# Design review: a minibinder against a Saccharospirillum eCIS core domain-containing protein

The binder covered a largely helical surface of the target, where a helix near the C-terminus, a neighbouring helix and the surrounding loops presented aromatic, aliphatic and charged side chains. The target was an eCIS core domain-containing protein from Saccharospirillum, and the sequence used may be one domain of it.

Target sequence: MKFGAAFETAVILSATPSWAEEYFEPMDKMHLTSAEREWIHKYAPLAFDWVEEAEANTLTVGRKLSDAEIELAKSLSVKNPERIRVLVTSDFPVPSNKDLYTAFQNHGFVFADSAGMTLGHAVFIKPEHEDDIQLLAHEFAHVAQAEAHGLRSFLVSYLAGLKMYGYMDSPLESEARAKAWRSANGTD

The starting minibinder, 67 residues long: QKLPKDLSDKMYDKLWNAMYGGKRPVKATKEEAKEIYDYLEKVAKVKGTEKDKQVKKALKRLKKIAK

The two are predicted to dock like this:
């Protein structure tokens, strides 16, 4: 476009953007096979698109937290509870990409059966669970994880856990379950 | 009233599945199910959550396995 038009074309053809590689740095500390690394690299960009779009859409329609919900989120180490939007709906925003959708289901995450879901600062709760503090605390634990890792790095780590262990045994899910239980029911 | 000792993370996974796993079977031994049942019952008494829908559902599922 400017004086660097020829250089810009060469850069576009020759390089993966450096910011995309930084999101994969958590994988360097994992004991992943080559096949697992390839799987994660395939699905992570699809997950970025899905989650970031769904989060952005929910900012326009979701409700803010009550004062009590803000205190709960803070107890789960959420740094920016004012950014959380909650949508009570039976229709969670699932991946439109069929391969991503199938990849989650093949590793034990069944979208239709989820009582709640967190996509960045967007939190989704089924209507039959609207008053369920345990579930809400679980979703806020995922908000805190995304804040602490950075959203894209969190998604890479989440996919790695899903691939290595399956949904039920994923370290990030086990962490969220334990923290949520302690915050909602445990020692104060 | 005193809260019971925390469960291990693996046992919390089984408790979560009992409460929120829908059709997913709770993969727990009879002994594990009894331990989680006793824990949940004590927590519910201390916190006053005995009538909570998910607590009652989980207790019912765990009791069936512990038998």
């Amino acid at each position: 476009m400017k004086f660097g038009a020829a250089f810009e074309t060469a850069v576009i053809l020759s390089a993966t953007p450096s910011w995309a590689e930084e999101y994969f740095e958590p994988m360097d500390k994992m004991h992943l096979t080559s096949a697992e690394r390839e799987w994660i690299h395939k699905y992570a960009p699809l997950a970025f698109d899905w989650v970031e779009e769904a989060e952005a859409n929910t900012l326009t329609v979701g409700r803010k937290l009550s004062d009590a919900e803000i205190e709960l989120a803070k107890s789960l180490s959420v740094k920016n509870p004012e950014r959380i939007r909650v949508l009570v709906t039976s229709d969670f925003p699932v991946p439109s990409n069929k391969d991503l959708y199938t990849a989650f289901q093949n590793h034990g995450f069944v979208f239709a059966d989820s009582a709640g879901m967190t996509l960045g600062h967007a939190v989704f709760i089924k209507p039959e669970h609207e008053d369920d503090i345990q579930l809400l605390a679980h979703e806020f634990a995922h908000v805190a994880q995304a804040e602490a890792h950075g959203l894209r790095s969190f998604l890479v780590s989440y996919l790695a856990g899903l691939k290595m262990y399956g949904y039920m045994d994923s370290p990030l899910e086990s962490e969220a379950r334990a923290k949520a239980w302690r915050s909602a029911n445990g020692t104060d | 009233q005193k809260l019971p000792k925390d469960l291990s993370d693996k046992m919390y996974d089984k408790l979560w599945n009992a409460m929120y796993g829908g059709k997913r079977p709770v993969k727990a031994t009879k002994e594990e199910a009894k331990e989680i049942y006793d824990y949940l019952e004590k927590v519910a008494k201390v916190k006053g959550t005995e009538k909570d829908k998910q607590v009652k559902k989980a207790l019912k599922r765990l009791k069936k396995i512990a038998k």

All structures and outcomes here came from computation, with nothing measured in an assay.

At the start, the binder's first helix lay against target residues including Met168, Arg177 and Trp181. Its second helix also reached Trp181, and its N-terminal loop met the target's C-terminal tail. Each variant was made from the running best and compared with it.

## The binder's helices and target Trp181

When V43H was introduced, the prediction was looser binding. Val43, in the binder's second helix, had rested against target Trp181, whereas histidine only grazed Trp181 and Asn185. The pose shifted: binder Trp16 and Tyr20 gained contacts, but the salt bridge from binder Asp9 to target Arg182 was lost. A larger, polar ring probably fitted beside the tryptophan less well than compact valine.

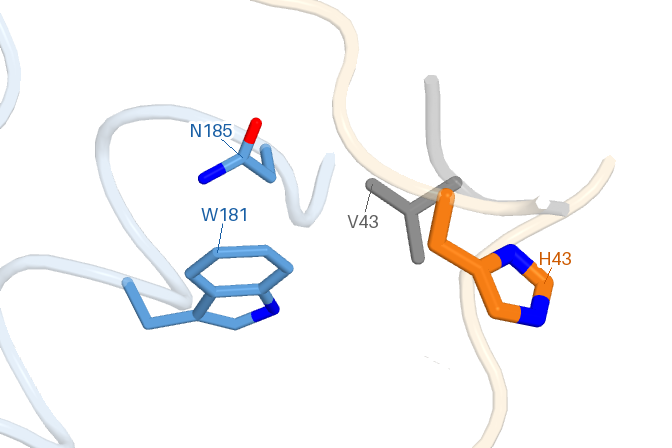
V43H beside target Trp181 and Asn185, with the old side chain in gray, the new one in orange and target residues in blue. Only one of the repeated predictions is pictured each time, with dashes for its possible hydrogen bonds; the text goes by what most predictions agree on, which may be fewer bonds.

In this binder, K64E left predicted binding about the same. The position lay in the third helix, and neither lysine nor glutamate kept a contact with the target, which may be why reversing the charge mattered little. The mutation was not kept.

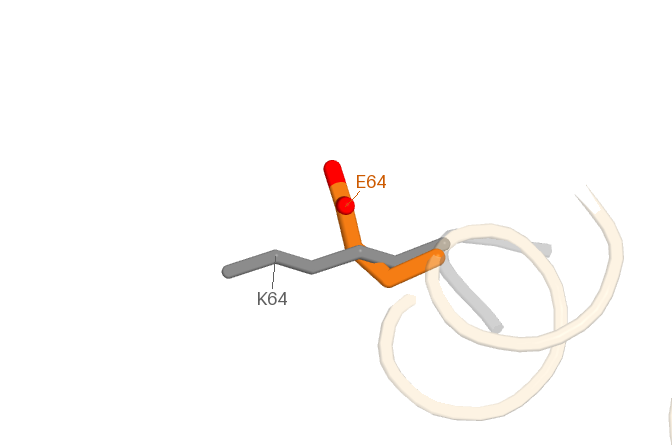
K64E, with no target residue close enough to be drawn.

Against the running best, L15Y likely lost on binding, and by a wide margin. Leu15, in the binder's first helix, had lain against target Trp181, and with tyrosine the binder could no longer be placed reliably. The space was perhaps too tight for an aromatic ring or too nonpolar for its hydroxyl. The starting design remained the running best.

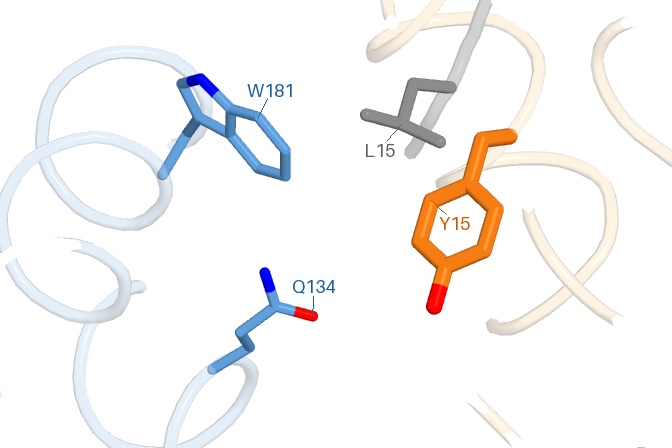
L15Y with target Gln134 and Trp181.

## The first helix and the loop leading into it

When D6P, Y12L and D13S were introduced together, the prediction was tighter binding. In the binder's loop, Pro6 gave up the aspartate's salt bridge to target Arg182 and only brushed Asp188. In its first helix, Leu12 covered target Ala178 and Trp181 as tyrosine had, with less bulk. Binder Asp13 had formed a salt bridge with target Arg177 but sat near the like charge of Asp169; serine hydrogen-bonded to Ser174 and Arg177 without that charge.

Relief of repulsion may have helped, although this variant could not divide the credit among its mutations. Binder Leu40 also lost contact with target Trp181. All three mutations were carried forward in the new running best.

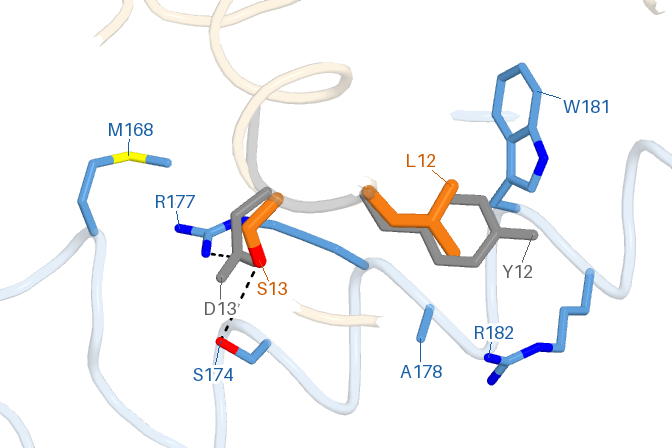
D13S and Y12L among target Met168, Ser174, Arg177, Ala178, Trp181 and Arg182.

In this binder, N17F sharply reduced predicted binding. Asn17, in the first helix, had sat against target Met168. Phenylalanine often pairs well with methionine, yet no dependable bound arrangement emerged, which suggested that there was too little room for the ring.

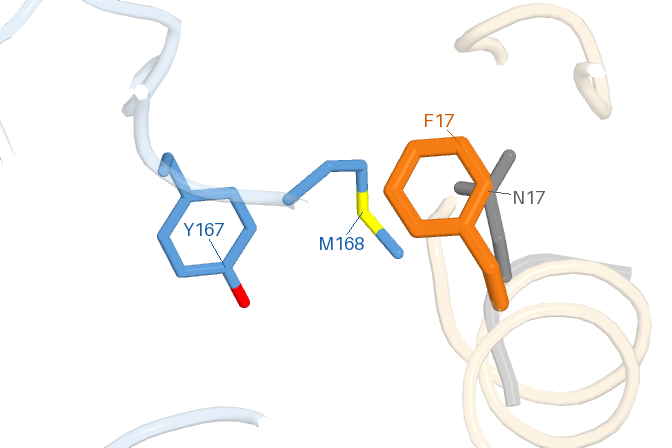
N17F laid onto the earlier design's pose, beside target Tyr167 and Met168.

Against the running best, the combination of P6L, W16L and Y39V likely lost heavily on binding. Binder Pro6 had made only glancing contact, but Trp16 had lain against target His138 and Arg177, and binder Tyr39 had both packed against and hydrogen-bonded to target Trp181. The variant's position on the target was uncertain. Shrinking two aromatic side chains was a plausible cause, though no single mutation could be blamed.

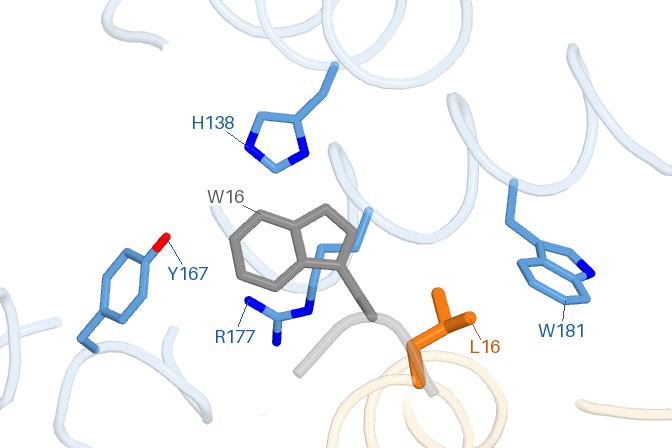
W16L with target His138, Tyr167, Arg177 and Trp181.

When N17K was introduced, the prediction was much looser binding. Where binder Asn17 had met target Met168, lysine gave no trustworthy complex to inspect. Since both an aromatic and a charged replacement fared badly, the position seemed to need something short like asparagine.

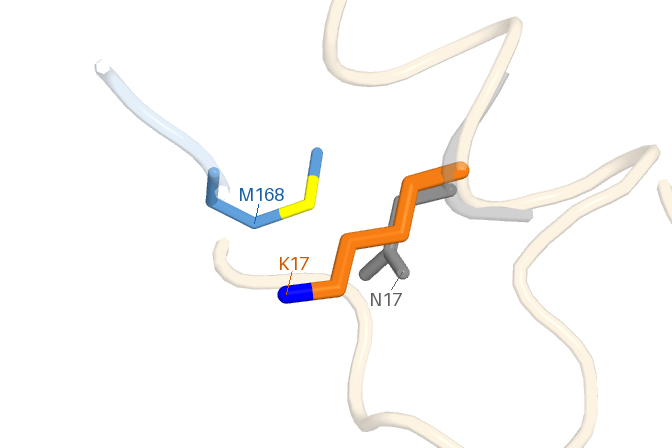
N17K laid onto the earlier design's pose, beside target Met168.

In this binder, P6R greatly reduced predicted binding and left the binding mode unresolved. Pro6 had only skimmed target Asp188, so its contacts did not explain the loss. Proline may have steadied the loop, or arginine may have been repelled by nearby target Arg182.

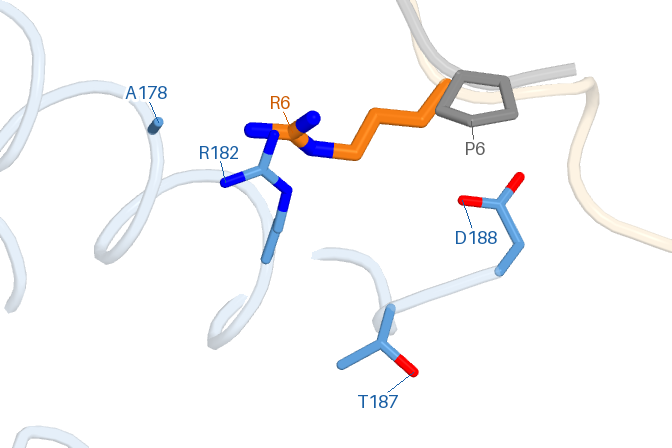
P6R laid onto the earlier design's pose, with target Ala178, Arg182, Thr187 and Asp188.

## The target's C-terminal tail and the binder's second helix

Against the running best, P4V, P6A and K47R together likely lost on binding. Binder Val4 brushed target Asp188 where proline had made no lasting contact, while Ala6 lost its light touch on that residue. In the second helix, Arg47 exchanged lysine's packing against target Asn185 for a hydrogen bond to its backbone, and binder Leu40 returned to target Trp181. Removing both prolines may have loosened the loop enough to outweigh these gains, but the mutations were not tested separately.

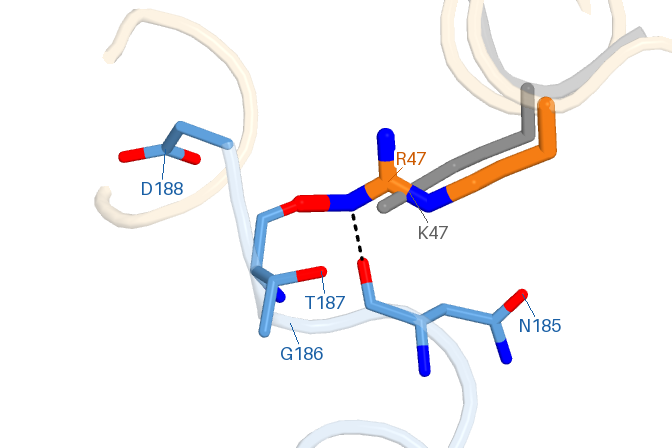
K47R beside target Asn185, Gly186, Thr187 and Asp188.

When K47N was introduced, the prediction was tighter binding. Binder Lys47 had simply leaned on target Asn185, whereas asparagine hydrogen-bonded to both its backbone and its side chain. A short amide that can donate and accept hydrogen bonds probably suited this polar helix end. Although binder Ser13 lost its hydrogen bond to target Ser174, the variant became the running best.

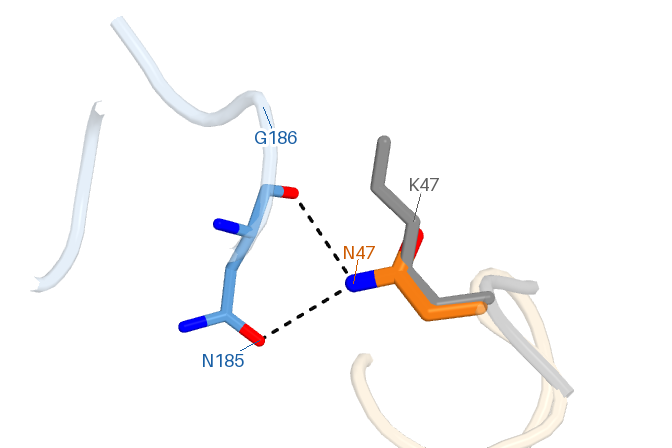
K47N beside target Asn185 and Gly186.

In this binder, L3V reduced predicted binding. Leu3, in the N-terminal loop, had rested on target Gly186 and Thr187, while valine scarcely reached Asn185 and Thr187. Some contacts formed elsewhere, but binder Trp16 parted from target Gln134 and Ala180, and binder Met19 from target Trp181. Leucine's extra length probably helped hold the tail and seat the first helix.

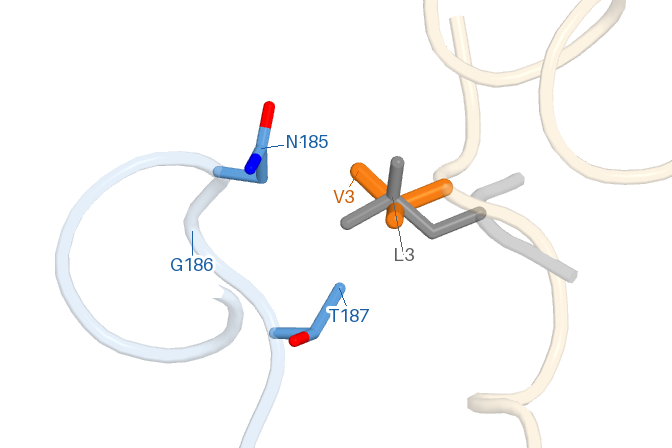
L3V with target Asn185, Gly186 and Thr187.

Against the running best, K42E likely won on binding. Neither side chain at this second-helix position made lasting contact with the target, so direct contacts did not explain the gain. Elsewhere, binder Leu12 reached target Arg177, and binder Ser13 formed a hydrogen bond to the backbone of target Met168. The charge reversal may have subtly changed how the helices sat. K42E was carried forward.

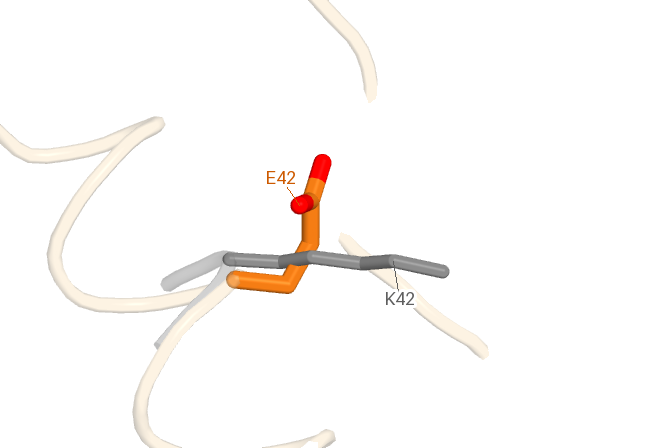
K42E, with no target residue near enough to be drawn.

## The patch around target Arg177 and Met168

When K10H, L12I and R24M were introduced together, the prediction was looser binding. Binder His10 lost lysine's faint contact with target Asp169, and Ile12 kept target Ala178 and Trp181 but lost Arg177. Binder Arg24, in the loop after the first helix, had hydrogen-bonded to the backbone of target Gly108 and lain against Tyr167 and Met168; methionine held none of these. Binder Ser13 and Asn47 also lost their hydrogen bonds to the target's backbone. Any of these changes could have contributed.

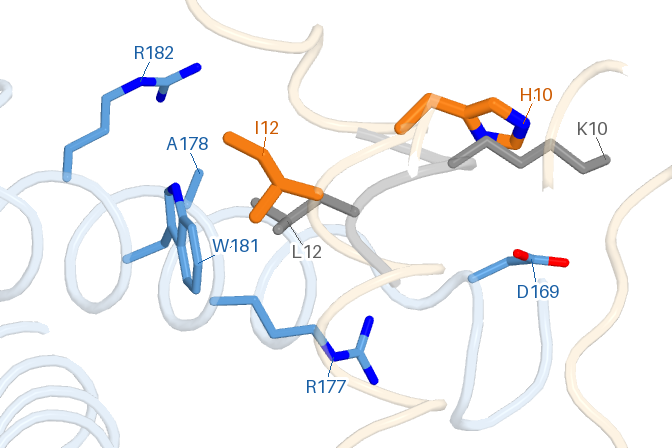
L12I and K10H with target Asp169, Arg177, Ala178, Trp181 and Arg182.

In this binder, L12I alone reduced predicted binding. Isoleucine again lost target Arg177, and binder Ser13 again lost the backbone of target Met168. New contacts from binder Leu7 and Asp9 to target Arg182 did not compensate. Branching close to the backbone probably suited this helical site less well than leucine's shape. L12I could therefore account for the preceding loss, leaving the costs of K10H and R24M unknown.

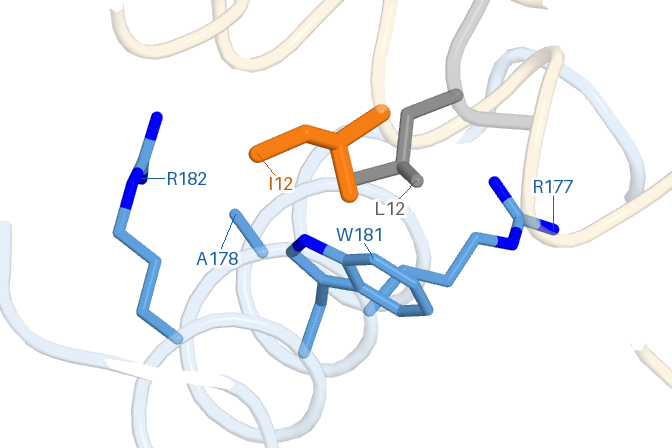
L12I with target Arg177, Ala178, Trp181 and Arg182.

Against the running best, S13D likely lost on binding by a large margin. Aspartate restored the salt bridge to target Arg177 and the hydrogen bond to Ser174, but gave up the bond to the Met168 backbone. Binder Leu12 also left target Arg177, and binder Met19 left target Trp181. Serine's hydroxyl can donate a hydrogen bond as a carboxylate cannot, and a charge may have been costly to bury here. This reversal supported a role for D13S in the earlier gain.

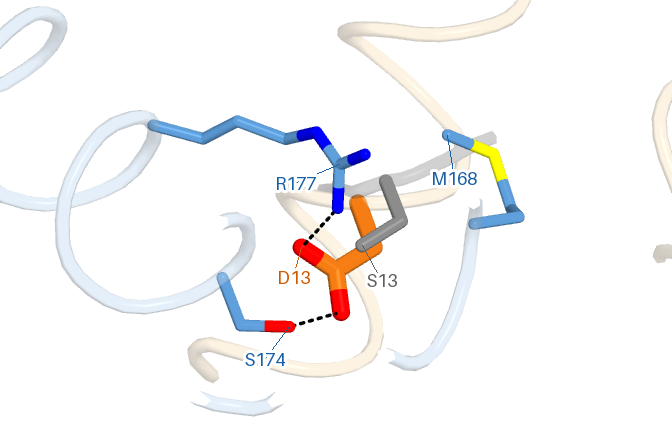
S13D with target Met168, Ser174 and Arg177.

## The interface as a whole

The best design overall carried D6P, Y12L, D13S, K42E and K47N. It was predicted to bind far better than the start, and its interface was modelled with confidence.

Final sequence: QKLPKPLSDKMLSKLWNAMYGGKRPVKATKEEAKEIYDYLEEVAKVNGTEKDKQVKKALKRLKKIAK

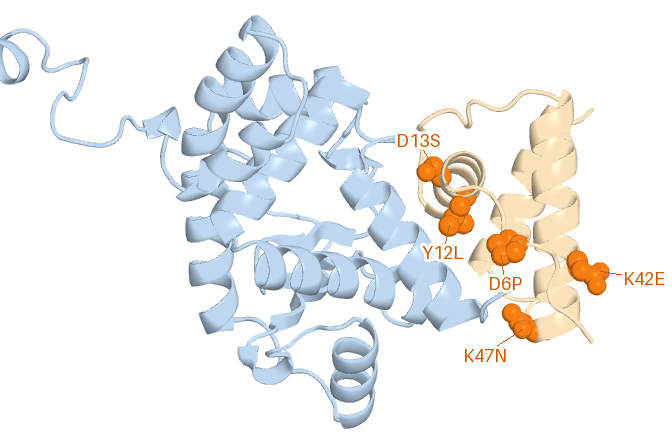
The whole final complex, with the target in pale blue, the binder in pale orange and the side chains that differ from the start as orange spheres.

The predictions favored a close hydrophobic fit around target Trp181, supplied by binder Leu12, Leu15, Met19, Tyr39 and Val43. Binder Trp16 and Tyr20 extended the interface toward target His138 and Asp132, and binder Arg24 reached target Gly108 and Tyr167, though none of these three was tested alone. At the polar sites, short neutral side chains were favored on the binder: serine at 13 facing target Arg177, asparagine at 17 against Met168, and asparagine at 47 bonding to Asn185. The binder also did best with leucine at 3, proline at 6 and, outside the contact surface, glutamate at 42.

The predictions argued against larger rings at binder positions 15 and 43, bulky or long side chains at 17, beta-branched replacements for Leu3 and Leu12, arginine at 6, and aspartate at 13, even though it offered a salt bridge.